Student: The target is a regulatory domain protein from Caldicellulosiruptor: MKKIELLKQDMDKVIKEIFMIAIDILGGPKKLVEYKRLTWLASLMEAIFVIYLHNEENKSADEIAEFLGISSQTAKTILQSKPEYAQMKLENSESSEKTHIAGGIAKIAYKKWKEENEKGSMAV

The starting binder is a nanobody: QVQLVESGGGLVQAGGSLRLSCAASGIIGGIHRAGWYRQAPGKERELVAGIRSLSGSTYYADSVKGRFTISRDNAKNTVYLQMNSLKPEDTAVYYCAARIMLSLDPIYWGQGTQVTVSS

Numbering each chain sequentially, how does the binder sit?

Tutor: Its CDR3 lies against target helices: M101 on I25, L102 on Q87, L90 and E91, and L104 on P83, E84 and I108. In CDR1, I28 meets target E91, and H32 meets K112 and E115. CDR2 contacts target E116, while binder L47 and Y59 rest against target M122. All structures and binding effects here are predicted, not measured.

Student: What does L104R do to the binder?

Tutor: Computed binding goes down, and no reliable pose emerges. Leucine lay against target P83, E84 and I108, a partly nonpolar patch that probably suits charged arginine poorly.

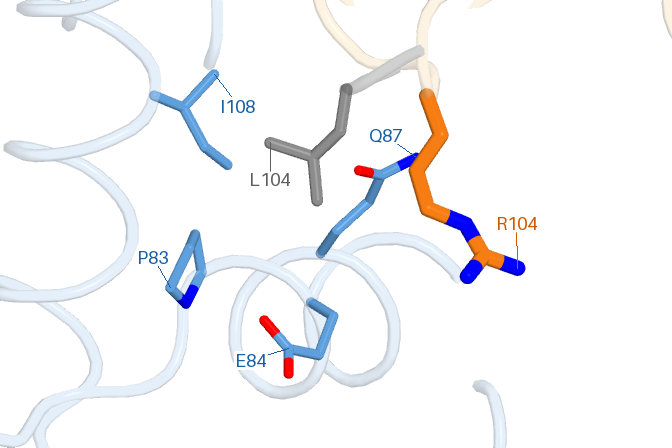
L104R near target P83, E84 and I108, with the old side chain gray, the new orange and target residues blue. Each close-up shows one of several predicted models, with close polar atoms joined by dashes; the text goes by what most predictions agree on, which may be fewer bonds.

Student: And M101L?

Tutor: Computed binding goes up, making this the best design so far. The residue's packing shifts from target I25 to D24, and binder L104 gains a backbone hydrogen bond to target Q87, though binder L102 leaves E91. Leucine may fit this helix better, being similarly hydrophobic but less flexible.

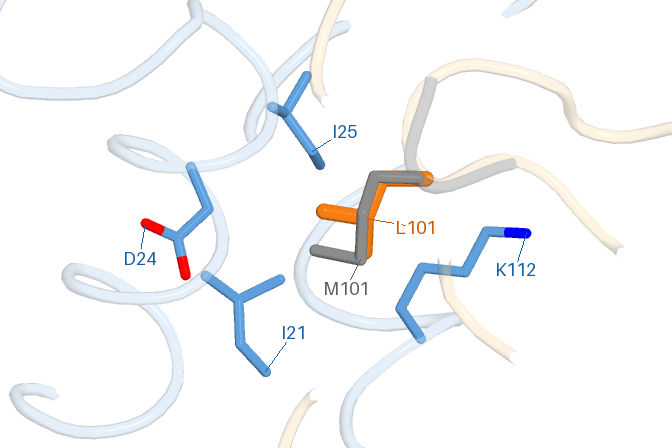
M101L beside target I21, D24, I25 and K112.

Student: What about I28L with Y59H in CDR2?

Tutor: Computed binding holds steady, so neither is kept. Position 28 moves from target E91 to L26 and G27, while histidine's ring lies on target M122 as tyrosine's did.

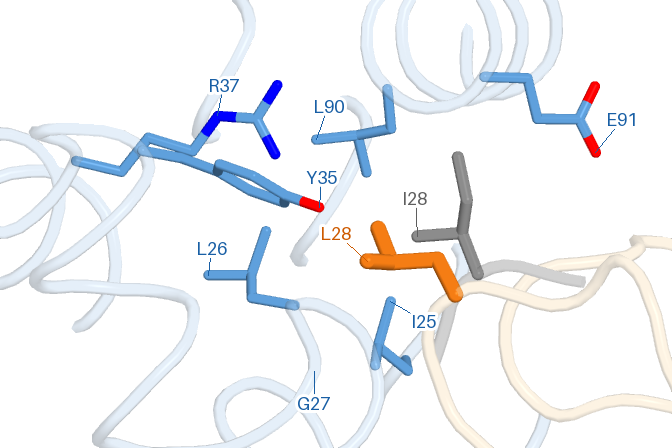
I28L with target L26, G27 and E91.

Student: How does L101S fare?

Tutor: It sends computed binding sharply down, leaving no trustworthy pose. Small, polar serine probably cannot replace leucine's packing against target D24.

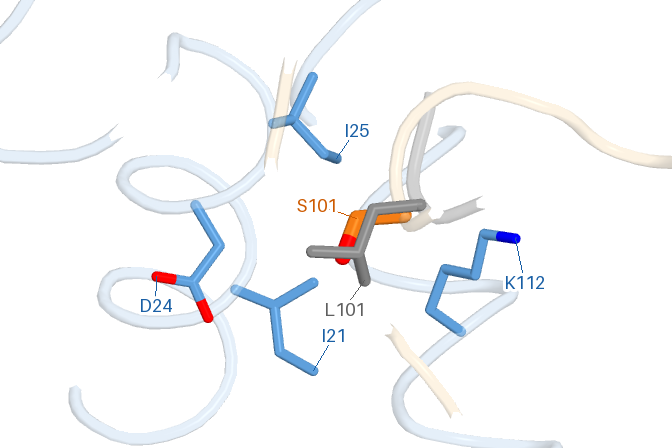
L101S beside target D24 and I25.

Student: Suppose CDR1 takes G29L and G35F?

Tutor: Computed binding goes far down, and the binder cannot be reliably placed. G29 only grazed target D24, I25 and G27, and G35 grazed target V124. Larger side chains may not fit, but either swap could be responsible.

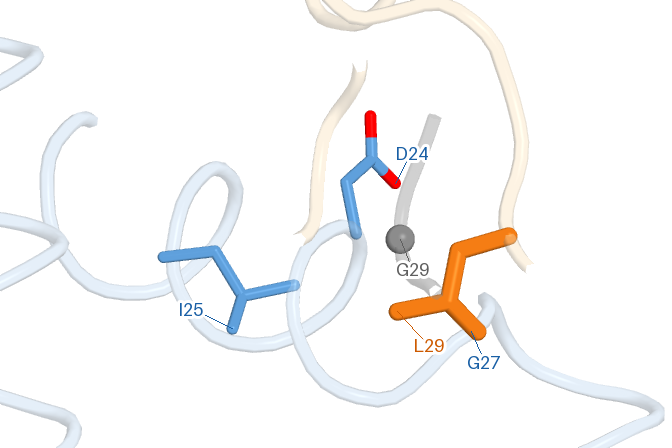
G29L near target D24, I25 and G27.

Student: What happens with I28R?

Tutor: Computed binding is about the same. Arginine still touches target E91, adding a salt bridge to E94 and hydrogen bonds to the backbone of L90, E91 and S93. The cost of shedding water may offset these gains.

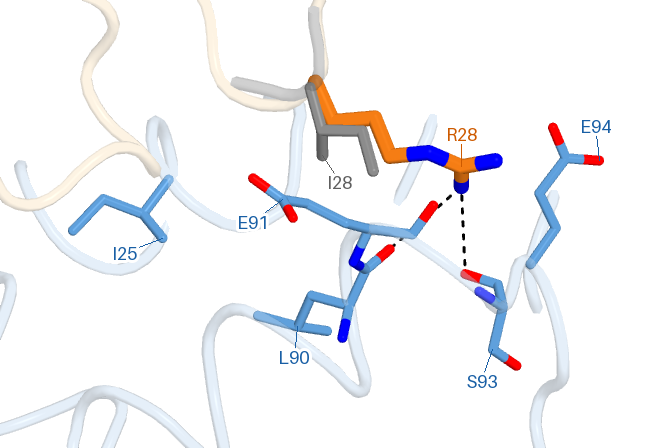
I28R with target L90, E91, S93 and E94.

Student: And a ring there, I28F?

Tutor: Computed binding hardly moves. Phenylalanine trades target E91 for L26, G27, Y35 and L90, but the broader contact brings no predicted advantage.

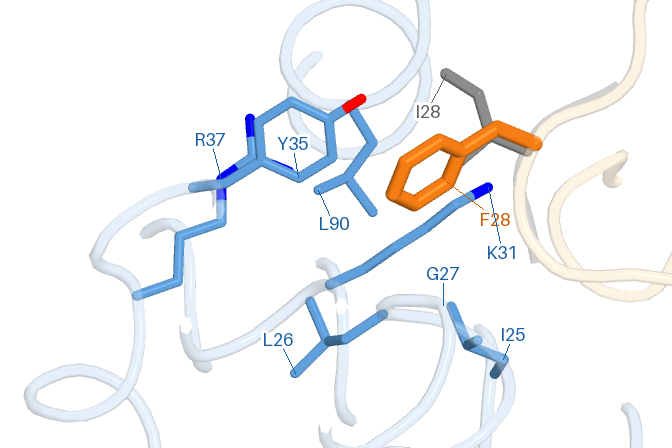
I28F among target L26, G27, Y35 and L90.

Student: What about I28L alone?

Tutor: That leaves computed binding level. Leucine exchanges target E91 for L26 and Y35, apparently an even trade.

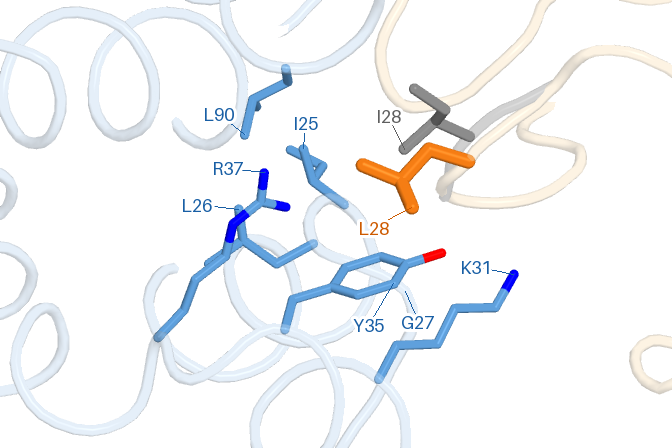
I28L near target L26 and Y35.

Student: And the smaller I28V?

Tutor: Computed binding is essentially unchanged, although valine only brushes target L90 and E91. Isoleucine's packing there probably contributes little. The best design so far still carries only M101L.

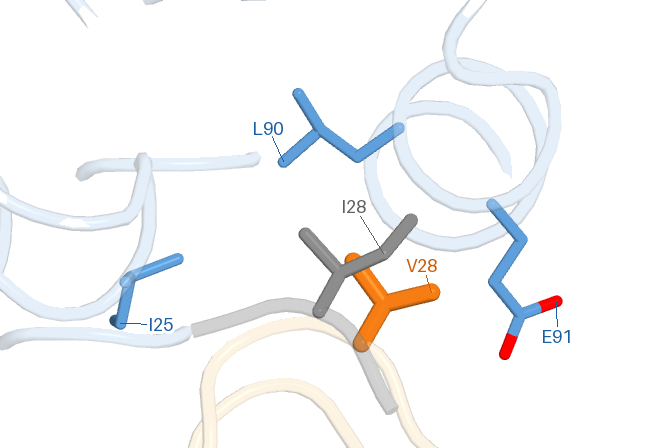
I28V beside target I25, L90 and E91.

Student: What do A98S and L101F do in CDR3?

Tutor: Computed binding goes steeply down, with no dependable pose. Phenylalanine may be too bulky where leucine met target D24, but changing A98, which skimmed target V124, could also matter.

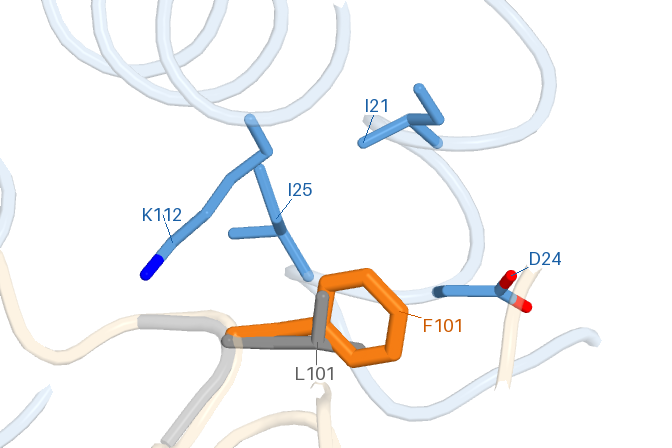
L101F near target I21, D24 and I25.

Student: How about I28Y with H32F?

Tutor: Computed binding goes up a lot, and both swaps carry forward. Tyrosine leaves target E91 for L26 and Y35, hydrogen bonding to R37 and the L26 backbone. Phenylalanine keeps histidine's partners, target K112 and E115. This variant alone cannot show which swap helps.

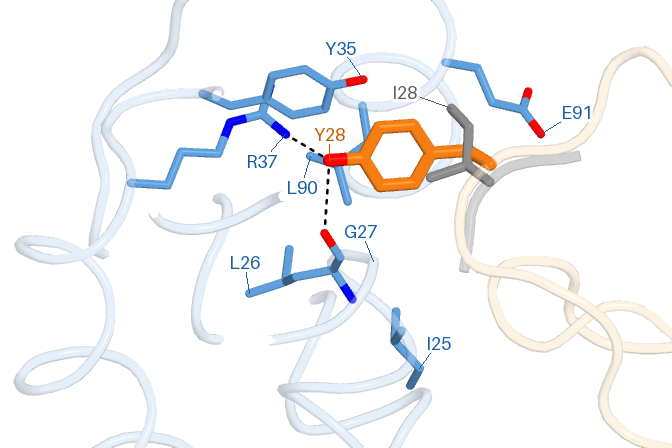
I28Y with target L26, Y35, R37 and E91.

Student: And L101S with L104E?

Tutor: Computed binding goes far down, and the pose is uncertain. Binder L101 covered target D24 and I25, while L104 covered P83, E84 and I108. Both swaps remove hydrophobic surface, and glutamate may also repel target E84.

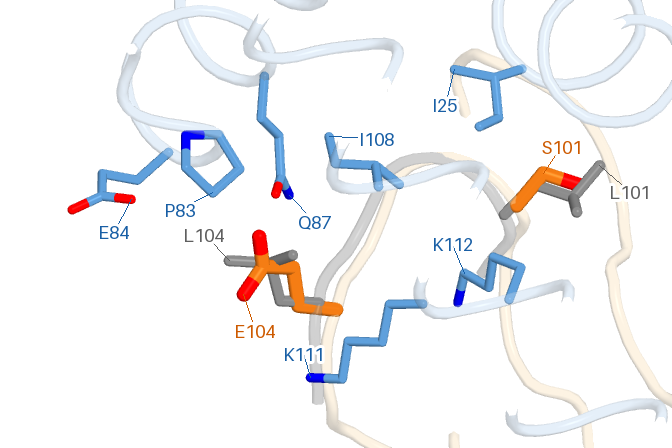
L101S and L104E with target I25, P83, E84 and I108.

Student: What follows from G29I with L104Q?

Tutor: Computed binding goes down heavily, without a credible pose. Isoleucine may crowd target D24, I25 and G27, or polar glutamine may suit the target's P83 and I108 poorly. The effects cannot be separated.

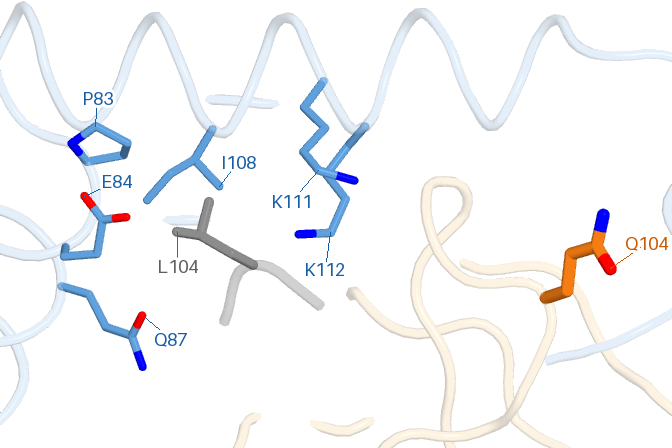
L104Q, laid onto the earlier design's pose, near target P83, E84 and I108.

Student: And R52K in CDR2 with L101Q?

Tutor: The pair takes computed binding far down. Lysine keeps target E116 but loses arginine's hydrogen bond to the S121 backbone, and binder Y37 loses its bond to target V124. Glutamine retains leucine's contacts, though burying its amide may be costly. Neither swap can be singled out.

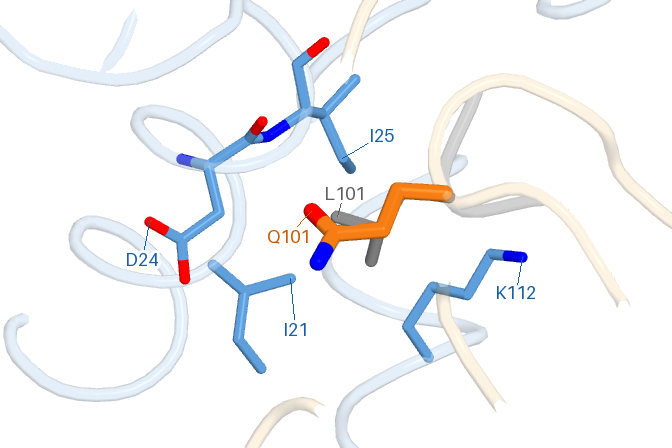
L101Q beside target D24, I25 and K112.

Student: What does L104I do?

Tutor: Computed binding stays about level, so leucine remains. Isoleucine keeps target P83 and E84 while losing I108, suggesting that hydrophobic character matters more here than exact shape.

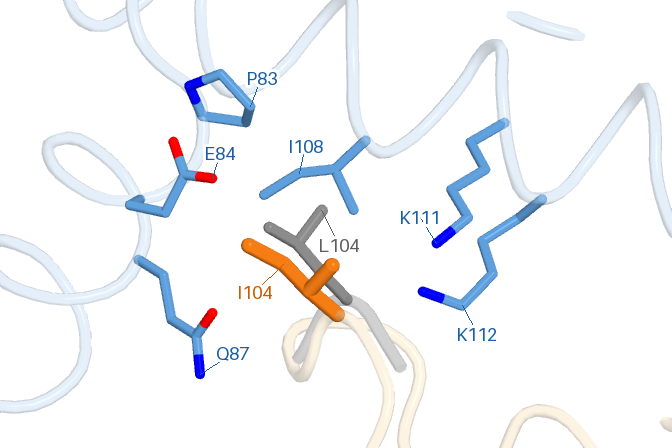
L104I near target P83, E84 and I108.

Student: And Y28I, restoring the original residue?

Tutor: Computed binding goes up, and the swap is kept. Isoleucine gives up tyrosine's hydrogen bonds and settles on target L90 and E91. Binder I100 regains a backbone hydrogen bond to target K112, lost when I28Y and H32F arrived, which may explain the gain.

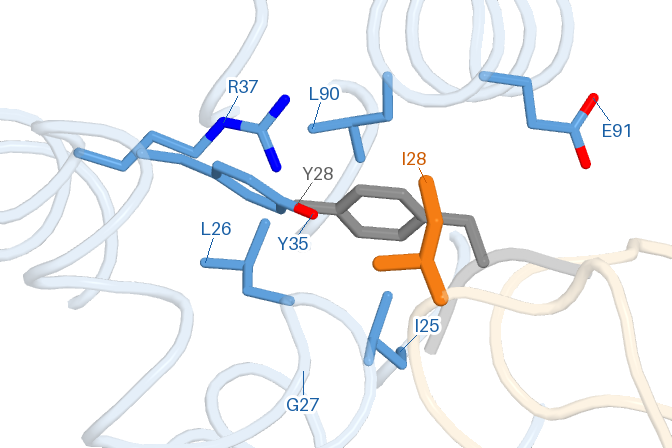
Y28I with target L26, Y35, L90 and E91.

Student: Which design is best overall?

Tutor: This one, carrying H32F and M101L, with computed binding far above the start: QVQLVESGGGLVQAGGSLRLSCAASGIIGGIFRAGWYRQAPGKERELVAGIRSLSGSTYYADSVKGRFTISRDNAKNTVYLQMNSLKPEDTAVYYCAARILLSLDPIYWGQGTQVTVSS

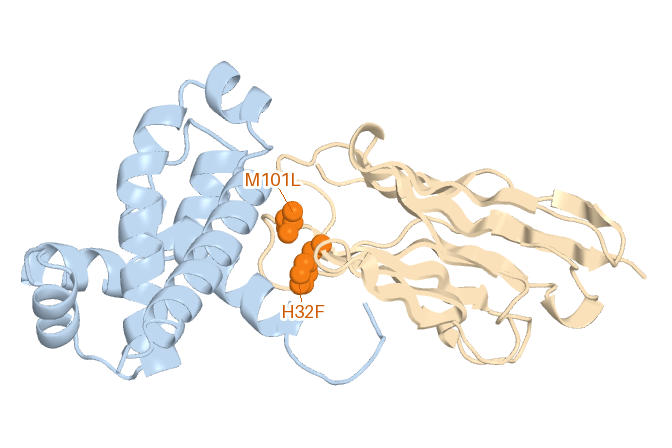
The final complex, target pale blue and binder pale orange, with the H32F and M101L side chains as orange spheres.

Student: So what does this target want from a binder?

Tutor: The predictions favor phenylalanine at binder position 32, since H32F alone separates the final design from the lower-ranked M101L variant. Its ring probably suits the nonpolar stems of target K112 and E115. They also favor leucine at 101, against target D24 and I25, and leucine or isoleucine at 104, against target P83 and E84. Binder R33, Y37, R52 and S55 supply hydrogen bonds along the target's stretch from E115 to V124, though none is changed alone.

Binder position 28 tolerates variety, but extra contacts there bring no clear predicted gain, and isoleucine beats tyrosine alongside F32. The predictions disfavor serine at 101 and arginine at 104. With less certainty, because the swaps come in pairs, they also argue against other polar residues at either site, phenylalanine at 101, A98S, R52K, and bulk in place of binder G29 or G35.